# Substitutions in a minibinder against a DUF6314 protein

The target is a DUF6314 domain-containing protein from Rhodobacterales.

Target sequence: MNPQDFLGQWQVSRVIEDALTYKTATFSGRAEISDQGDCWLYAEAGHLQMQGAKPMVAERRYLWRAQECSVDIFFEDGRFFHRLELQATTQAAHWCDPDQYDVAYDFSDWPRWRSTWFVAGPKKKYVLKTQYSLAQ

Starting binder sequence: MYLEFIHDYFKGTVSVYLGDAKKGTKRLLKTYSIEDFKERAKSDKNYGPALKYFMLIQPPSILILRTALPNN

The predicted pose of the binder on its target:
């Protein structure tokens, strides 16, 4: 697969599992990955739902820089987040003191792809499982 | 009308806006430190849920949440 295969619109389904509270939240929405010239923009928008809280619309953005065999992912302010290697399965990590963010990507069922984040720190422990599929 | 909460993890702030989708405008109500937002959220039916989502889904980022208010 090539970095250009990410460009376009994606349906996004996410389950967030909190290991400390045993609560689960879901996100359902879309992501657009678009070429902005200097870099690519990942823009995600949709609805968050959790038991015991009213649903809310949620939005988030990242910056992507495509390489030959990888994508460098940055926060909106330009700080480096992690690198996504373009192979069937890959792993990355980000340290944000005092919390550890580990991610596994799975591209083996392209154009369906998944990410799983494991987040652990003194006051947090959760897993985010995200599935992507082509949008209409 | 809607409320918009912008959590900037790096600054440790939550900015709250009142928006009007029909006019396409929004106005800043207040920027809170995360600690002041936690205190305010104890008694507000919209700030409380926003805080719960911020605490649950934080990788470091700027996260935007919106909730509708009753329209007239």
């Amino acid at each position: 697969m090539n970095p250009q295969d990410f460009l376009g619109q994606w349906q996004v389904s996410r389950v967030i599992e909190d290991a400390l509270t045993y609560k689960t939240a879901t996100f359902s929405g879309r992501a657009e990955i678009s070429d902005q010239g200097d870099c690519w923009l990942y823009a995600e928008a949709g609805h968050l739902q959790m038991q015991g809280a009213k649903p809310m619309v949620a939005e988030r953005r990242y910056l992507w820089r495509a390489q030959e065999c990888s994508v460098d992912i940055f926060f909106e302010d330009g700080r480096f987040f992690h690198r996504l290697e373009l192979q069937a399965t890959t792993q990355a990590a980000h340290w944000c003191d005092p919390d550890q963010y580990d991610v596994a990507y799975d591209f083996s069922d392209w154009p369906r792809w998944r990410s799983t984040w494991f987040v652990a720190g003194p006051k947090k422990k959760y897993v985010l499982k995200t599935q992507y599929s082509l949008a209409q | 009308m809607y409320l918009e909460f912008i959590h900037d993890y790096f600054k440790g702030t939550v900015s709250v806006y009142l928006g009007d989708a029909k006019k396409g405008t929004k106005r800043l109500l207040k920027t809170y430190s995360i600690e002041d937002f936690k205190e305010r959220a104890k008694s507000d039916k919209n700030y409380g849920p926003a805080l719960k989502y911020f605490m649950l889904i934080q990788p470091p980022s700027i996260l935007i949440l919106r909730t509708a208010l009753p329209n007239n």

Nothing here is measured: all structures and effects on binding are computed predictions.

## Step 1: R66Q

The R66Q variant of the binder is predicted to lose affinity relative to the start. Binder R66 lies in strand 4, pairing its backbone with target V57 and forming a salt bridge with target E59. Glutamine preserves the pairing but gives up the bridge, which probably explains the loss. Arginine stays.

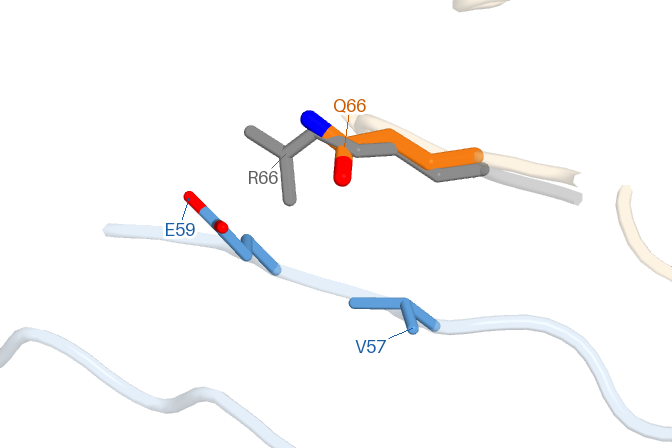
R66Q with target V57 and E59, showing the old side chain in gray, the new one in orange and target residues in blue. Here and below, any dashes link polar atoms that lie close in one sampled model; the text counts only contacts that most of the models share.

## Step 2: Y53L

In the modelled complex, Y53L is an affinity-neutral change. From helix 2, the binder's tyrosine rests against target L48, Q49, M50, A53 and M56 and hydrogen-bonds to the target backbone at M50 and K54. Leucine retains only the packing with L48, M50 and M56, suggesting that these hydrophobic contacts matter most. Tyrosine is retained.

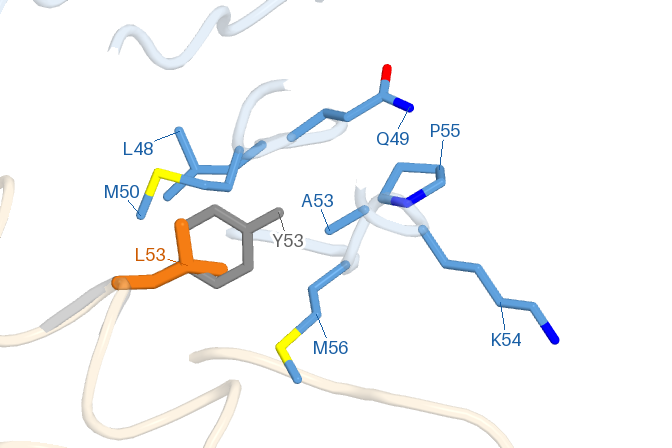
Y53L with target L48, M50, K54 and M56.

## Step 3: F10W

For predicted binding, F10W is inconsequential. This binder loop residue lies against target F75 and R79, and tryptophan also reaches target C96. The smaller ring seems to cover the patch well enough, and the substitution is set aside.

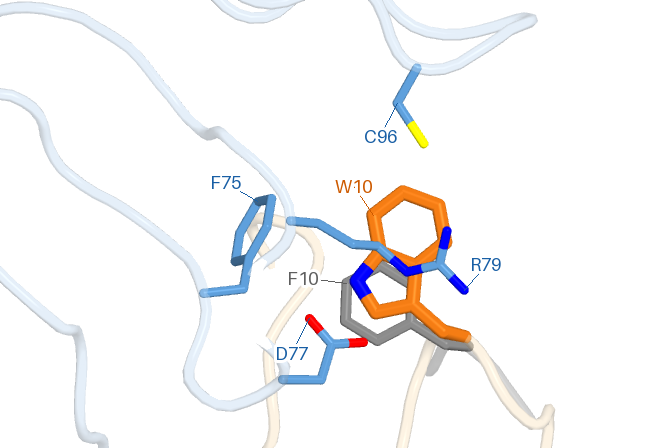
F10W with target F75, R79 and C96.

## Step 4: T67R

With T67R, computed binding is likely weaker than that of the best design so far. Both side chains touch target M56 from binder strand 4, but arginine brings a positive charge near target K54, whose hydrogen bond with binder N46 disappears. Charge repulsion is a plausible cause, and threonine stays.

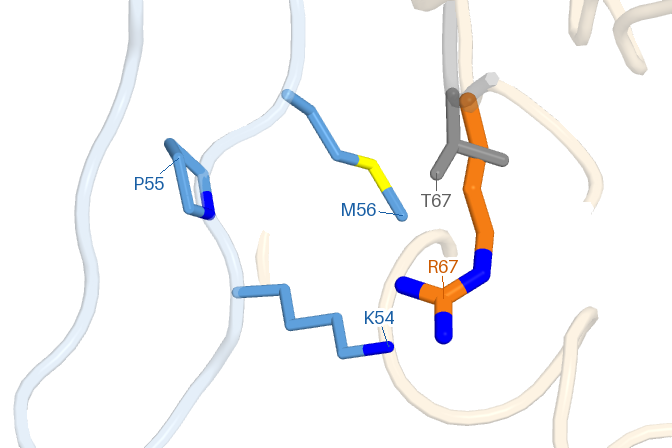
T67R with target K54, P55 and M56.

## Step 5: I62V

The I62V variant keeps its predicted affinity. Either side chain at this position in binder strand 4 only grazes target E59, R60 and E76, so shortening it by a carbon presumably exposes little surface. Valine is not adopted.

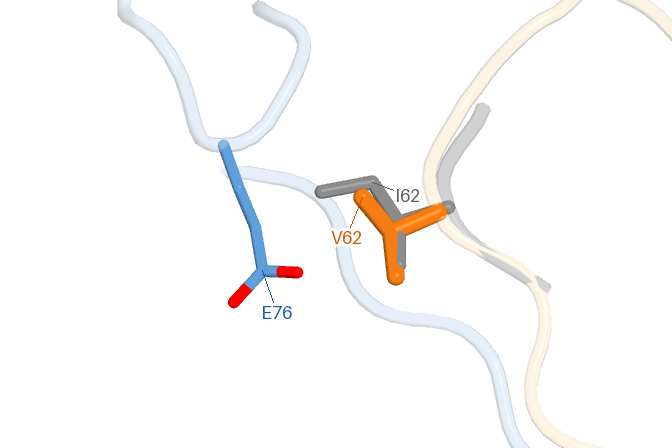
I62V with target E76.

## Step 6: P49D

P49D is predicted to be an affinity-enhancing change. Proline in binder helix 2 leans on target K54, while aspartate also contacts target A53 and hydrogen-bonds to the K54 backbone, which proline's side chain cannot do. This bond may help anchor the target loop.

Nearby shifts could contribute too. Binder K52 trades contact with target M50 for a hydrogen bond to the target G52 backbone, and binder M55 and L56 engage target Y126. P49D is carried forward as the best design so far.

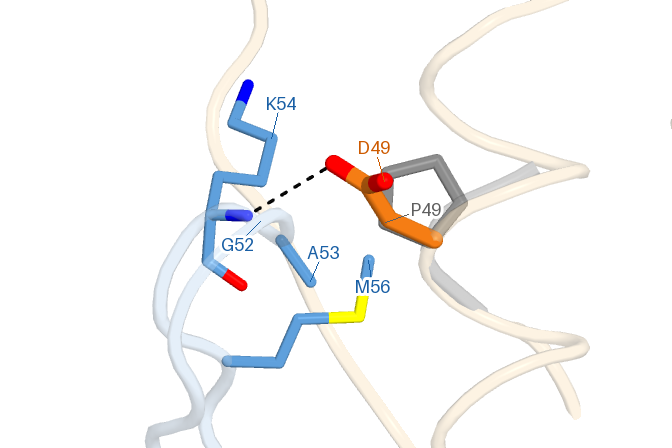
P49D with target G52, A53 and K54.

## Step 7: I57D

I57D makes little difference to modelled binding. In the P49D design, this binder loop isoleucine only brushes target L48 and R60. Aspartate forms a salt bridge with R60 and a backbone hydrogen bond to target Y126. However, binder M55 loses its own bond to Y126, and binder P60 leaves target F75 and F81. These gains and losses may cancel, and isoleucine remains.

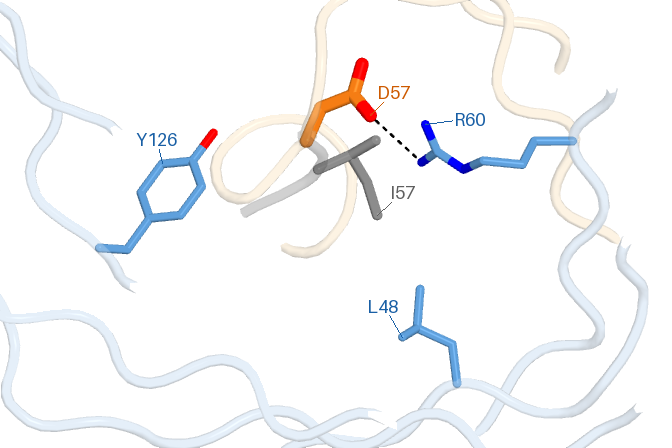
I57D with target L48, R60 and Y126.

## Step 8: K52Q

The predicted affinity of K52Q likely equals that of the best design so far. Lysine in binder helix 2 hydrogen-bonds to the target G52 backbone, whereas glutamine bonds to target K23 and lies against target M50. The link from binder N46 to target K54 is lost. The exchange appears even and is not kept.

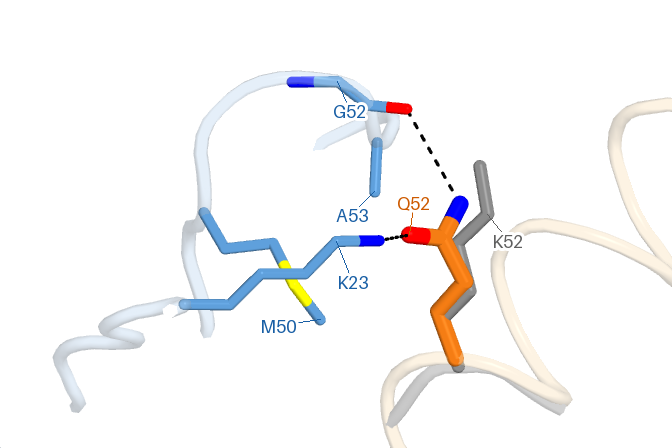
K52Q with target K23, M50 and G52.

## Step 9: K45Q

The K45Q variant is expected to keep its affinity. This lysine in binder helix 2 only skims target G52 and K54, and glutamine finds no lasting contact. The charge seems too peripheral to matter, and lysine is left in place.

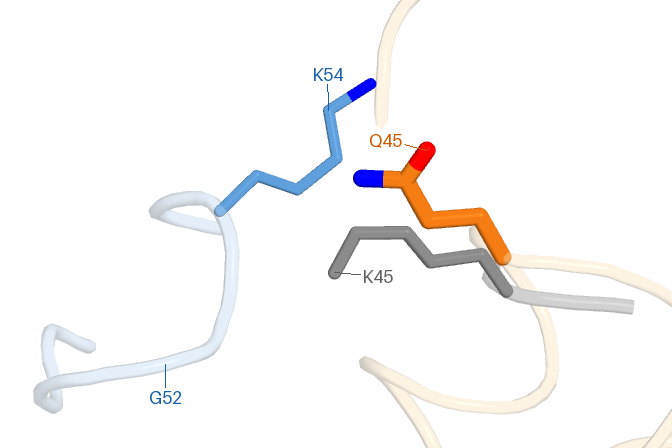
K45Q with target G52 and K54.

## Step 10: R66Y

For the computed complex, R66Y is affinity-neutral. Tyrosine maintains the binder's strand pairing with target V57, packs against V57 and target E59, and replaces the salt bridge to E59 with a hydrogen bond. Taken with R66Q, this suggests that engaging E59 matters but does not require a positive charge. The design keeps arginine.

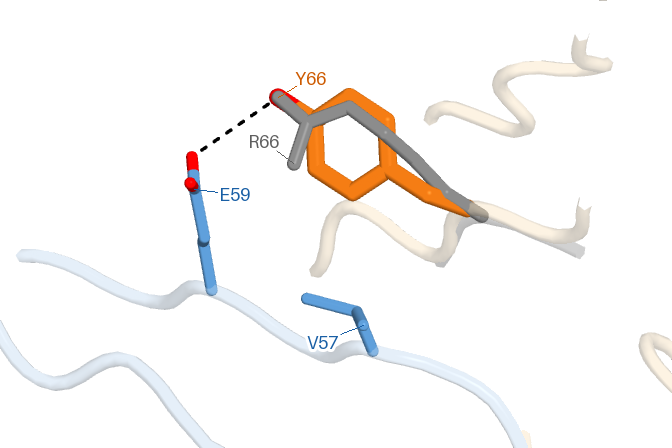
R66Y with target V57 and E59.

## Step 11: K45W

For binding to the target, K45W is predicted to be inconsequential. Lysine's glancing contact with target G52 and K54 goes, and tryptophan, like glutamine, finds no stable partner. Elsewhere, binder Q58 gains backbone hydrogen bonds to target Y101 and K124, while binder M55 and L56 release target Y126, apparently without net effect. Tryptophan is dropped.

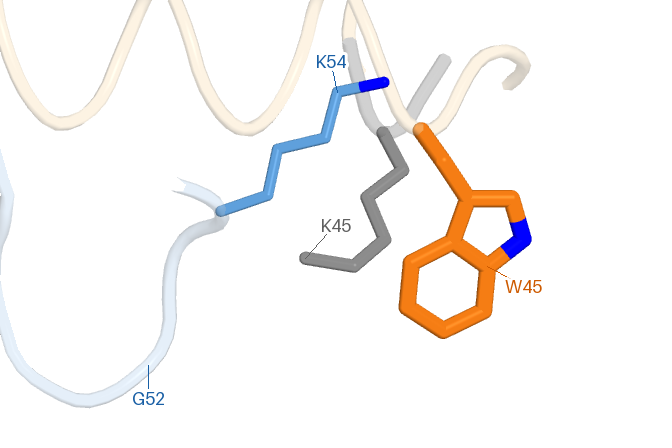
K45W with target G52 and K54.

## Step 12: L65N

With L65N, predicted binding is likely far weaker than that of the best design so far. Leucine in binder strand 4 sits against target M56 and A58, which the polar asparagine hardly reaches. Binder A50 also loses contact with M56, and binder D49 loses its bond to the target K54 backbone. Despite some new contacts nearby, this patch appears to need hydrophobic cover. Leucine stays.

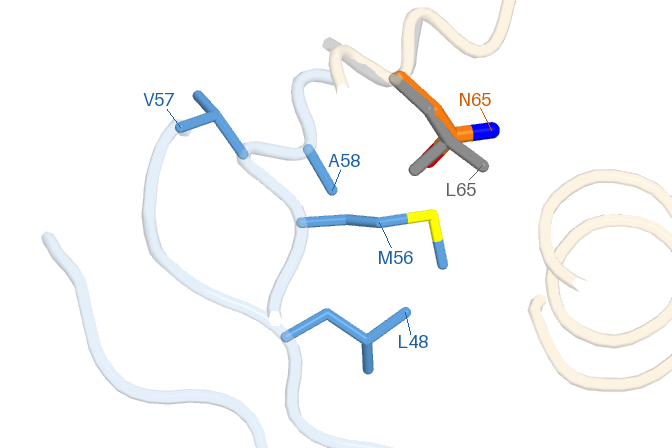
L65N with target M56, V57 and A58.

## Step 13: P59I

The P59I variant holds its modelled affinity. Proline in this binder loop touches target F81 and W117, and isoleucine adds target Y101 and L128. Meanwhile, binder Q58 and P60 lose their contacts with target L128 and F81, respectively, so the packing may mostly be redistributed. Proline is retained.

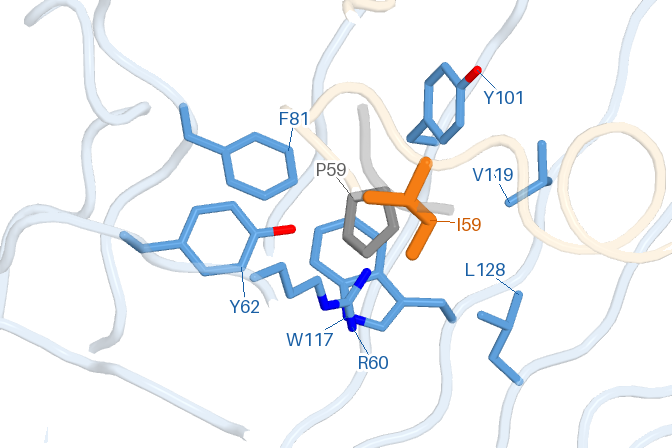
P59I with target F81, Y101, W117 and L128.

## Step 14: S61G

In the predicted complex, S61G enhances affinity. Serine in the binder loop contacts target Y62, whereas glycine only grazes target F75, so its own contacts do not explain the gain.

Glycine permits more backbone conformations and may let its neighbors settle. Binder L56 reaches target A25, binder I57 reaches target I16, and the binder Q58 backbone bonds to target Y101, although some contacts with target Y126 and L128 are lost. Similar shifts accompany neutral substitutions, so this reading is tentative. S61G joins P49D in the best design so far.

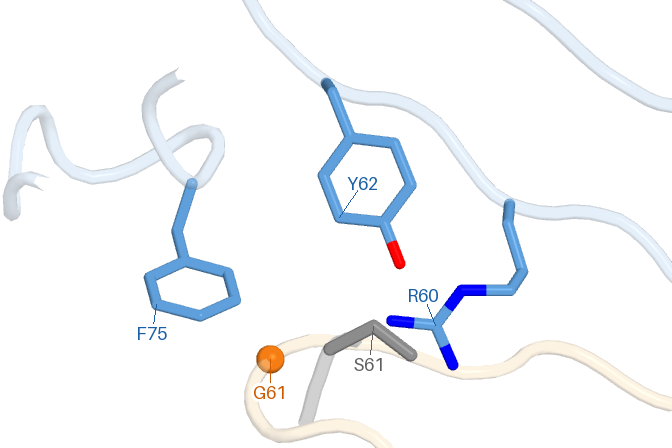
S61G with target R60, Y62 and F75.

## Step 15: L63R

L63R is harmful to computed binding. Both side chains lie against target R60 from binder strand 4, so arginine may suffer from sitting beside another positive charge. The contacts that binder L56, I57 and Q58 gain with S61G also vanish, though others form. Leucine is kept.

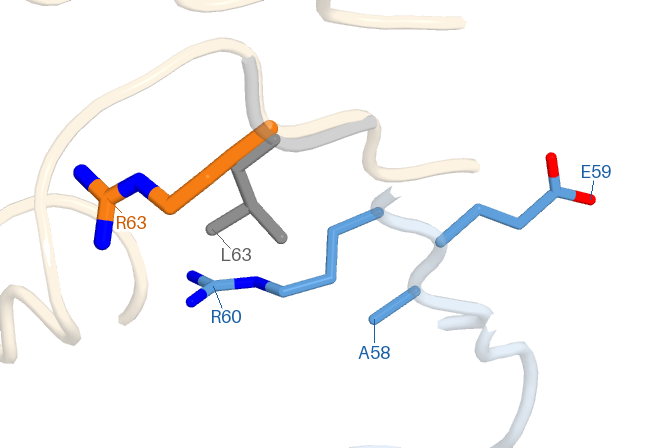
L63R with target A58, E59 and R60.

## Step 16: L56M

L56M likely matches the best design so far in predicted affinity. From binder helix 2, both side chains contact target I16, D18, A25 and M50. Methionine is similar in size and also hydrophobic, which may explain the tie. It is not carried forward.

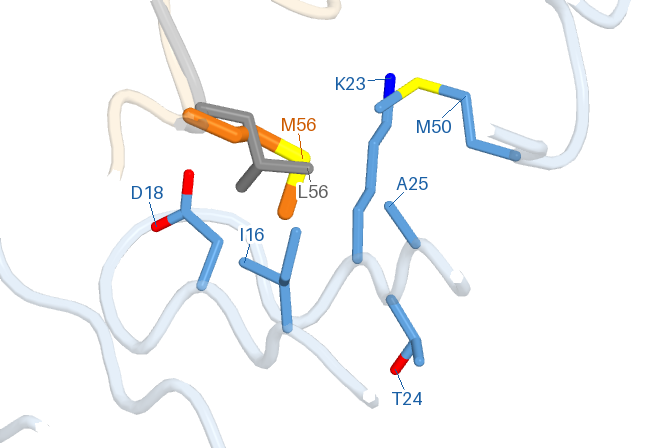
L56M with target I16, D18, A25 and M50.

## Step 17: A50F

The A50F variant loses predicted affinity. Alanine in binder helix 2 fits against target M56, while the much larger phenylalanine makes only marginal contact. The ring probably cannot fit the space that the methyl group occupies, and contacts gained elsewhere do not compensate. Alanine stays.

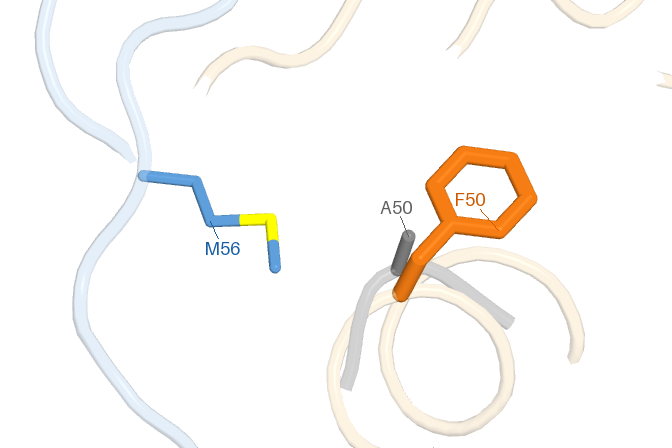
A50F with target M56.

## The resulting design

The best design overall is P49D/S61G, which ranks far above the start in predicted binding.

Final binder sequence: MYLEFIHDYFKGTVSVYLGDAKKGTKRLLKTYSIEDFKERAKSDKNYGDALKYFMLIQPPGILILRTALPNN

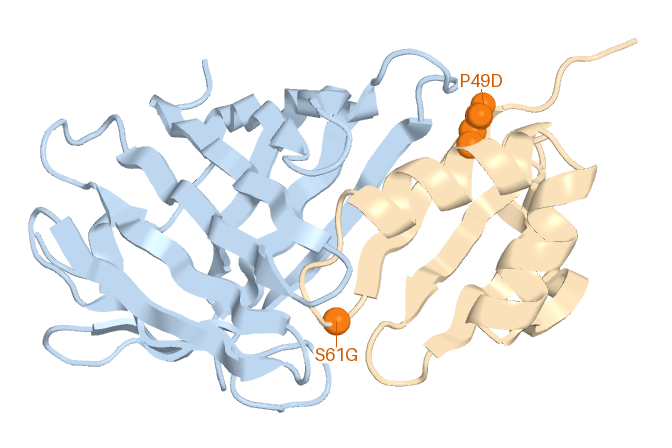
The final complex, with the target in pale blue, the binder in pale orange and the P49D/S61G positions as orange spheres.

## What this target wants from a binder

The predictions favor a binder strand that pairs with target E59 and V57 through the backbones of binder I64 and R66, together with hydrophobic cover around target M56. Binder L65 appears central to that cover, supported by a small residue at 50 and tyrosine or leucine at 53. Binder position 66 does best with a side chain that engages target E59, as arginine and tyrosine do.

Around this core, they favor aspartate at binder position 49, bonding to the target K54 backbone, and glycine at binder position 61. Leucine or methionine at binder position 56 suits the patch around target I16, and either tested aromatic at binder position 10 suits target F75 and R79. Binder positions 45, 52, 57, 59 and 62 tolerate the substitutions tried.

On the binder, the predictions argue most strongly against a polar residue such as asparagine at 65. They also disfavor bulk at 50, glutamine at 66, and arginine at 63 or 67, where it meets the positive charges of target R60 and K54.